The target, a helix-turn-helix transcriptional regulator from Pseudonocardia, posed a problem of mixed chemistry. The site was largely helical, with leucine, alanine and glycine lying among acidic and basic residues, so a binder had to cover nonpolar surface without stranding charges away from water. All structures and effects on binding described here were computed, not measured.

The target sequence, possibly one domain of the protein, was: MGRPDGVAHDGCPIARTSALLRDSWTVLVVRDLGDGLHRFDDLVAHLGISRTVLAGRLAELVAVGAVERVDYREPGSRRRQEYHLTAAGEELGPVLAAMGTWGRRHLPRALPRTGRARRLPSAPRTG

The starting binder, a 120-residue nanobody, was: QVQLQESGGGLVQAGGSLRLSCAASGSISSLIFMGWYRQAPGKEREFVAGIYDDGFTTYADSVKGRFTISRDNDTVYLQMNSLKPEDTAVYYCAAGTGVWGGREERLDYWGQGTQVTVSS

The two are predicted to dock like this:
Amino acid sequence: MGRPDGVAHDGCPIARTSALLRDSWTVLVVRDLGDGLHRFDDLVAHLGISRTVLAGRLAELVAVGAVERVDYREPGSRRRQEYHLTAAGEELGPVLAAMGTWGRRHLPRALPRTGRARRLPSAPRTG
Amino acid sequence: QVQLQESGGGLVQAGGSLRLSCAASGSISSLIFMGWYRQAPGKEREFVAGIYDDGFTTYADSVKGRFTISRDNDTVYLQMNSLKPEDTAVYYCAAGTGVWGGREERLDYWGQGTQVTVSS
Repeated sequence: MGRPDGVAHDGCPIARTSALLRDSWTVLVVRDLGDGLHRFDDLVAHLGISRTVLAGRLAELVAVGAVERVDYREPGSRRRQEYHLTAAGEELGPVLAAMGTWGRRHLPRALPRTGRARRLPSAPRTG
Repeated sequence: QVQLQESGGGLVQAGGSLRLSCAASGSISSLIFMGWYRQAPGKEREFVAGIYDDGFTTYADSVKGRFTISRDNDTVYLQMNSLKPEDTAVYYCAAGTGVWGGREERLDYWGQGTQVTVSS
């Protein structure tokens, strides 16, 4: 075991929240949902995230109750799914705002180097 | 402690173009989102376009493909092409330190507005 007595990762609310939000894709998915991107394909296109990774991040958010899936069925077409922040998910707004404020102050945006400015990787962008 | 000043509004014929500018001053280092809202007489203010400090943009469906938002340091621009009479409104620059800037309640700072009038 090696865990000190009286210090429990699962008992600390900050540690539990950090476990959910430590993946930058999860943070960016929450941001985009709050900005009104509710369809799976719109999230893929905006974030440049793989479909498999996005599905996993949405499933985690649904499991903790921060996001709800809403299924739509149109006559003669495939089912569409939309994802929406719940009331609990909406409460992540101030958390993301604090992350953005701190990051802008202390983690300056990486500037492109000469000759490679237009070939930034498809990794998630952080704010 | 942020002040926003719009410019570039005016009268234009339908199908024409205008470019709005918004200059921010004051304690601007904490601004994450800047954008534009508009309000026509007798209607609720509505989101038009916004841009985050990392360059990501978002647009209302009614202006996608016609309007382009851009940002150069502390100045945000809205290029409005293919203007229609229904674009007639007072356009407000807005900014905030939080996220979800397309939600009006998240914006802490507002300009006084600039009139855009599109005649048929």

Both chains were numbered sequentially, without an antibody numbering scheme. The starting binder could not be placed reliably on the target. Each variant carried one mutation and was compared with the parent sequence, meaning the best design up to that point.

## Isoleucine at position 99

Isoleucine in place of Val99, in the binder's CDR3, ranked higher and became the parent sequence. Where valine had given no dependable pose, isoleucine lay against the target's Gly93 and Leu96. Glycine leaves a helix surface exposed, and the additional carbon probably helped to cover this nonpolar patch.

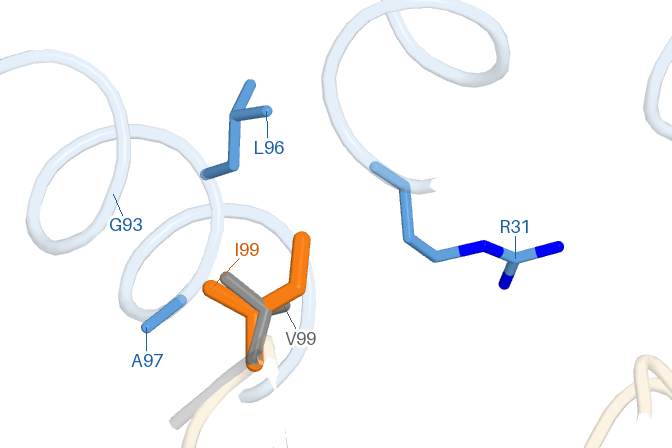
Isoleucine in place of Val99 near target Gly93, Leu96 and Ala97, with the old side chain gray, the new one orange and target residues blue. Only one of the repeated predictions is pictured each time, with dashes for its possible hydrogen bonds; the discussion ignores those that don't recur across predictions.

## Proline at position 102

With proline in place of Gly102, predicted binding was far worse. This CDR3 glycine had only grazed the target's Asp35, yet the variant lacked a reliable pose. Proline restricts the backbone and has no amide hydrogen, either of which may have disturbed the loop.

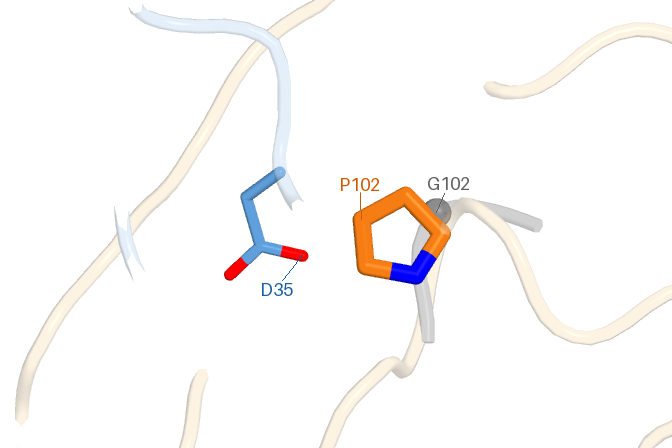
Proline in place of Gly102 near target Asp35, with the variant laid onto the parent's pose.

## Leucine at position 58

Leucine in place of Thr58, in CDR2, was predicted to bind better and was carried forward. Threonine had just brushed the target's Asp35 and Leu37, whereas leucine rested against Asp35. The binder shifted, and the backbones of its Gly101 and Gly102 formed hydrogen bonds to Asp35. In CDR1, Ser29 lost a backbone hydrogen bond to target Arg104, and Ile32 left target Gly100. Leucine's longer reach may have favored this new seating.

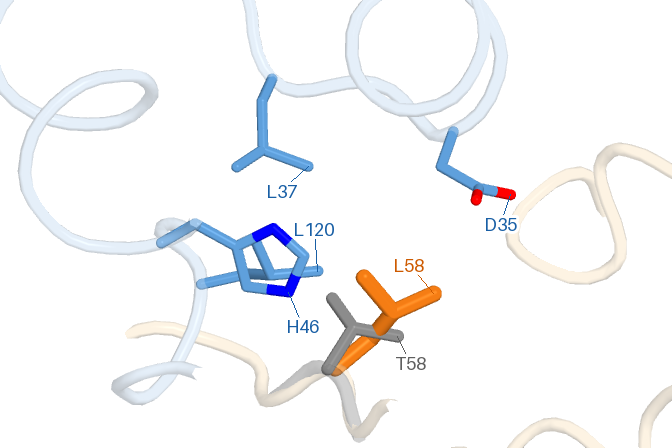
Leucine in place of Thr58 near target Asp35, Leu37 and His46, with the old binder laid onto the new pose.

## Aspartate at position 99

Aspartate in place of Ile99 ranked far lower. Isoleucine had by now covered the target's Gly93, Leu96 and Ala97, but aspartate left the binder without a credible placement. A carboxylate there would presumably have shed water without finding a compensating partner.

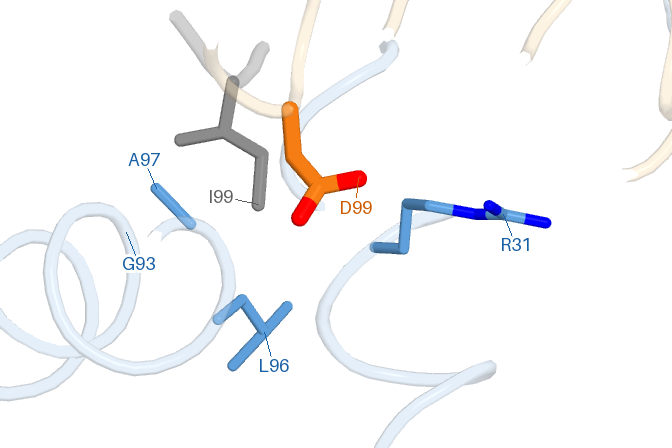
Aspartate in place of Ile99 near target Gly93, Leu96 and Ala97.

## Leucine at position 54

Predicted binding worsened with leucine in place of Asp54. The CDR2 aspartate had formed a salt bridge with the target's Arg31, while leucine made no persistent contact. In the altered pose, the binder's Ile99 reached Arg31, but Gly101 lost its hydrogen bond to Asp35. The new packing apparently did not repay these polar losses.

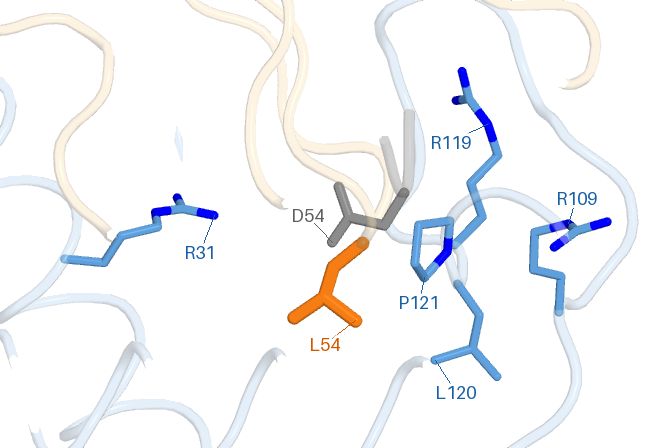
Leucine in place of Asp54 near target Arg31.

## Tyrosine at position 58

Tyrosine in place of Leu58 ranked about level with the parent sequence, so leucine stayed. Beyond leucine's contact with target Asp35, tyrosine packed against Asp32, Leu37 and His46 and hydrogen-bonded to Arg31 and Asp32. As the pose moved, the binder's Phe56 exchanged target Arg31 for Leu47. That exchange, or the cost of burying polar groups, may have offset the richer contacts.

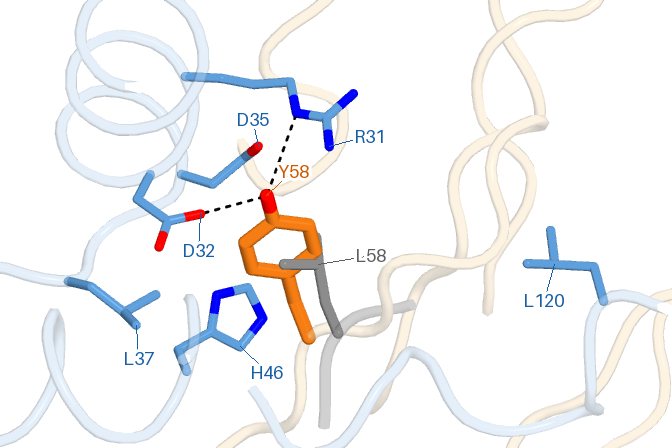
Tyrosine in place of Leu58 among target Arg31, Asp32, Asp35, Leu37 and His46.

## Glutamate at position 100

Glutamate in place of Trp100 was predicted to bind far worse. The CDR3 tryptophan had hydrogen-bonded to the backbone of target Arg31 and nestled against Arg31, Gly34, Leu85, Glu90 and Gly93. No trustworthy pose survived its replacement. Glutamate offered neither the broad ring nor its hydrogen-bond donor, and might also have been repelled by Glu90.

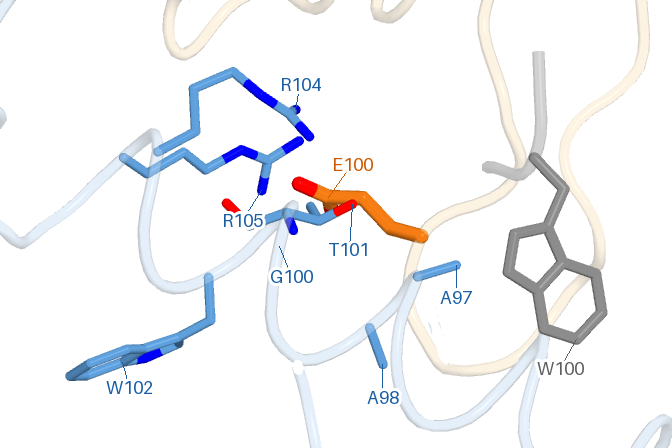
Glutamate in place of Trp100, laid onto the parent's pose, with target Ala97, Thr101 and Arg104 among the residues drawn.

## Asparagine at position 103

The variant with asparagine in place of Arg103 ranked lower. This CDR3 arginine had lain on target Gly34, hydrogen-bonded to its backbone and formed a salt bridge with Glu90. The shorter, neutral asparagine only skimmed Gly34 and Asp35. The binder repositioned and its Arg106 took over the bridge to Glu90, which may have limited the damage.

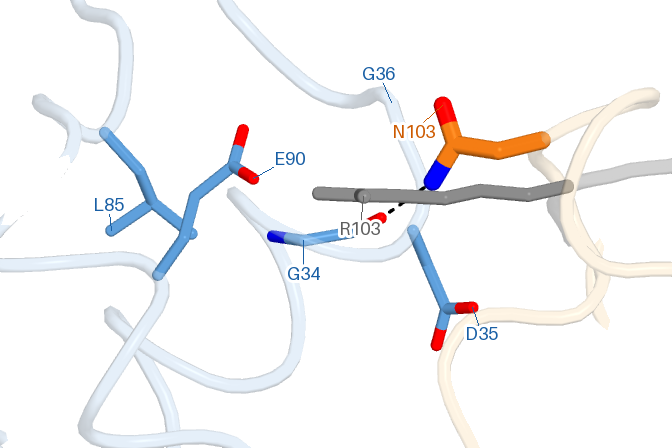
Asparagine in place of Arg103 near target Gly34, Asp35 and Glu90.

## Isoleucine at position 103

Isoleucine in place of Arg103 ranked far below the parent sequence. Arginine's interactions with target Gly34 and Glu90 gave way to an uncertain pose. Together with asparagine, this suggested that the position favored a long cation, and tolerated a polar amide better than a branched hydrocarbon.

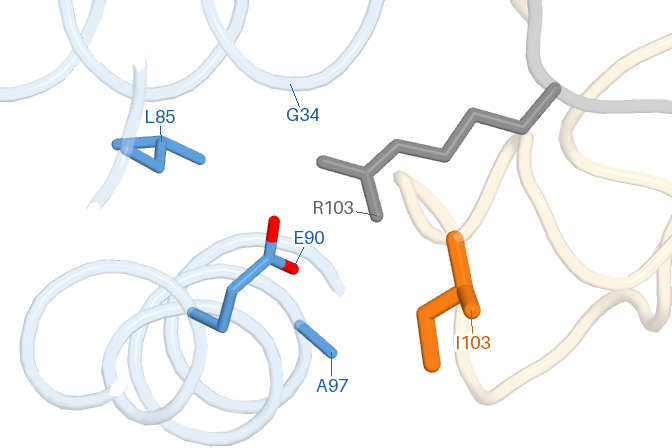
Isoleucine in place of Arg103 near target Gly34 and Glu90, with the variant laid onto the parent's pose.

## Valine at position 52

Valine in place of Tyr52, in CDR2, was predicted to bind worse. Tyrosine had both leaned on and hydrogen-bonded to the target's Asp35. Valine held no steady contact in the shifted pose, probably because it lacked both the reach and the hydroxyl.

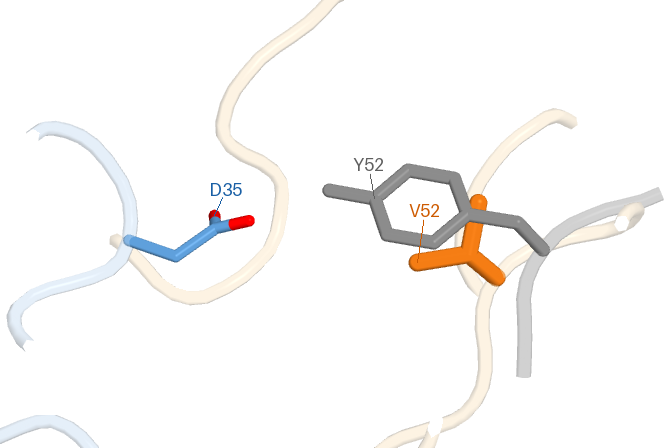
Valine in place of Tyr52 near target Asp35.

## Phenylalanine at position 59

Phenylalanine in place of Tyr59 left the ranking essentially unchanged and was not retained. Although the pose moved, neither ring at this CDR2 position engaged the target consistently, so the hydroxyl seemed dispensable.

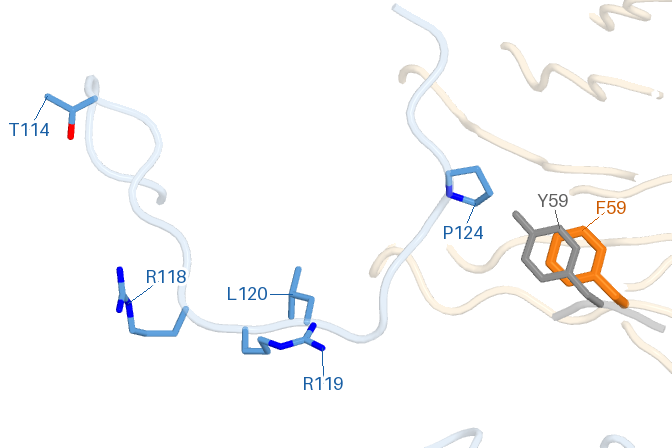
Phenylalanine in place of Tyr59, with target Arg118, Arg119 and Leu120 among the residues drawn.

## Valine at position 58

The ranking fell with valine in place of Leu58. The pose changed, and leucine's packing against target Asp35 dwindled to a glancing contact. Valine, like the original threonine, is short and branches close to the backbone, so reach plausibly separated both from leucine and tyrosine.

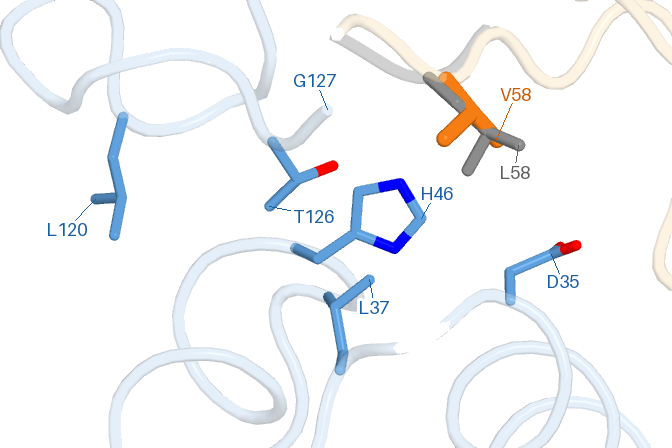
Valine in place of Leu58 near target Asp35, Leu37 and His46.

## Glutamate at position 30

Glutamate in place of Ser30, in CDR1, made little difference to predicted binding, and serine was kept. Serine had scarcely met target Arg104, whereas glutamate formed a salt bridge with Arg105. A shift in pose also brought the binder's Phe56 against target Leu47. The contacts did not explain the lack of gain, although water-exposed salt bridges often contribute little.

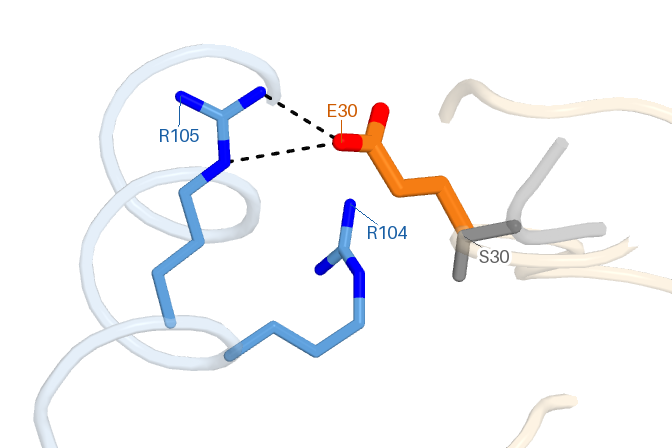
Glutamate in place of Ser30 near target Arg104 and Arg105.

## Arginine at position 102

Arginine in place of Gly102 ranked higher, giving a new parent sequence. In an adjusted pose, it preserved glycine's backbone hydrogen bond to target Asp35 and added packing against that residue. Its charge may have suited the acidic neighbor, although no salt bridge was seen. The loop thus accepted a large side chain here, which pointed to backbone chemistry as proline's likely difficulty.

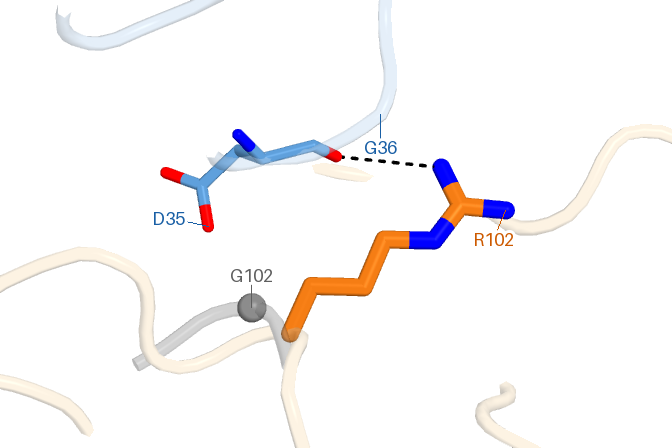
Arginine in place of Gly102 near target Asp35 and Gly36.

## Proline at position 56

Proline in place of Phe56, in CDR2, was predicted to bind about as well as the parent sequence, which was retained. Phenylalanine had packed against target Arg31, His46 and Arg125, while proline made only faint contact with Arg31. The binder moved, and its Trp100 gained a hydrogen bond to the backbone of target Val30. Either this compensated, or the ring had contributed little.

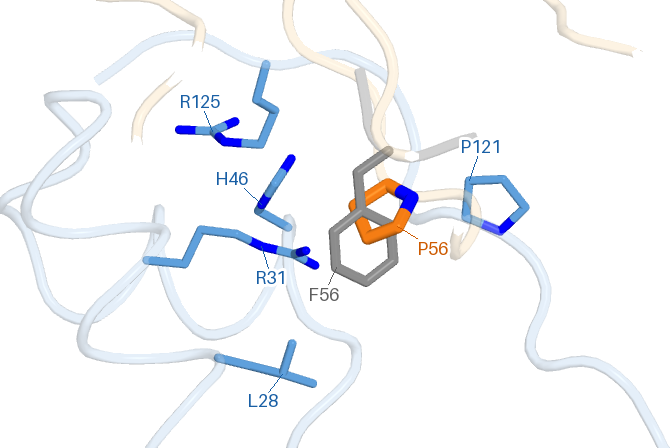
Proline in place of Phe56 near target Arg31, His46 and Arg125.

## Aspartate at position 56

Aspartate in place of Phe56 ranked higher and was adopted. It gave up the ring's contacts with target His46 and Arg125, but still packed against Arg31 and added a salt bridge to it. In the new pose, the binder's Trp100 hydrogen-bonded to the target's Val30 backbone and packed against Asp35. Since proline had also produced the Val30 bond without improving the ranking, charge pairing with Arg31 was the likelier source of the gain.

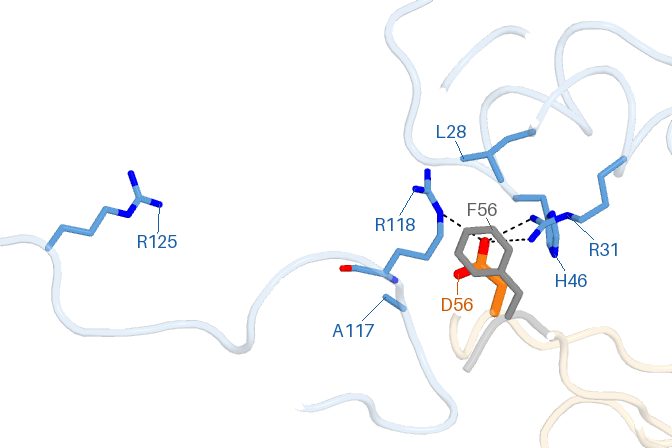
Aspartate in place of Phe56 near target Arg31, His46 and Arg125.

## The resulting design

The best design combined Asp56, Leu58, Ile99 and Arg102. It ranked far higher than the starting binder, and its interface was predicted with moderate confidence.

Its sequence was: QVQLQESGGGLVQAGGSLRLSCAASGSISSLIFMGWYRQAPGKEREFVAGIYDDGDTLYADSVKGRFTISRDNDTVYLQMNSLKPEDTAVYYCAAGTGIWGRREERLDYWGQGTQVTVSS

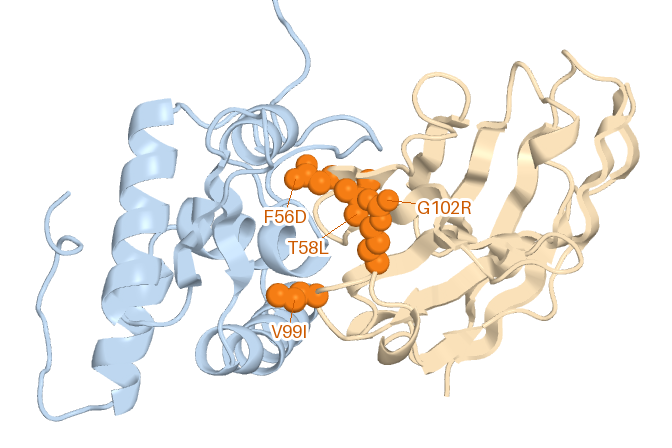
The final complex, with the target pale blue, the binder pale orange and the side chains that differ from the start as orange spheres.

## What the predictions favored

The predictions favored a nonpolar CDR3 anchor surrounded by matched polar groups. The binder's Ile99 covered target Gly93, Leu96 and Ala97, while the broad ring of Trp100 spanned the surface from Arg31 to Gly93. Arginine at binder position 103 served target Gly34 and Glu90, and aspartates at 54 and 56 paired with target Arg31. Target Asp35 was best met by Tyr52, a side chain with at least leucine's reach at 58, and backbone hydrogen bonds from positions 101 and 102, with arginine preferred at the latter.

Additional contacts alone did not ensure a higher ranking, as tyrosine at 58 and glutamate at 30 showed. The predictions disfavored short branched residues at 52 and 58 and removal of the charge at 54 or 103. They weighed most heavily against acids at 99 or 100, proline at 102 and isoleucine at 103.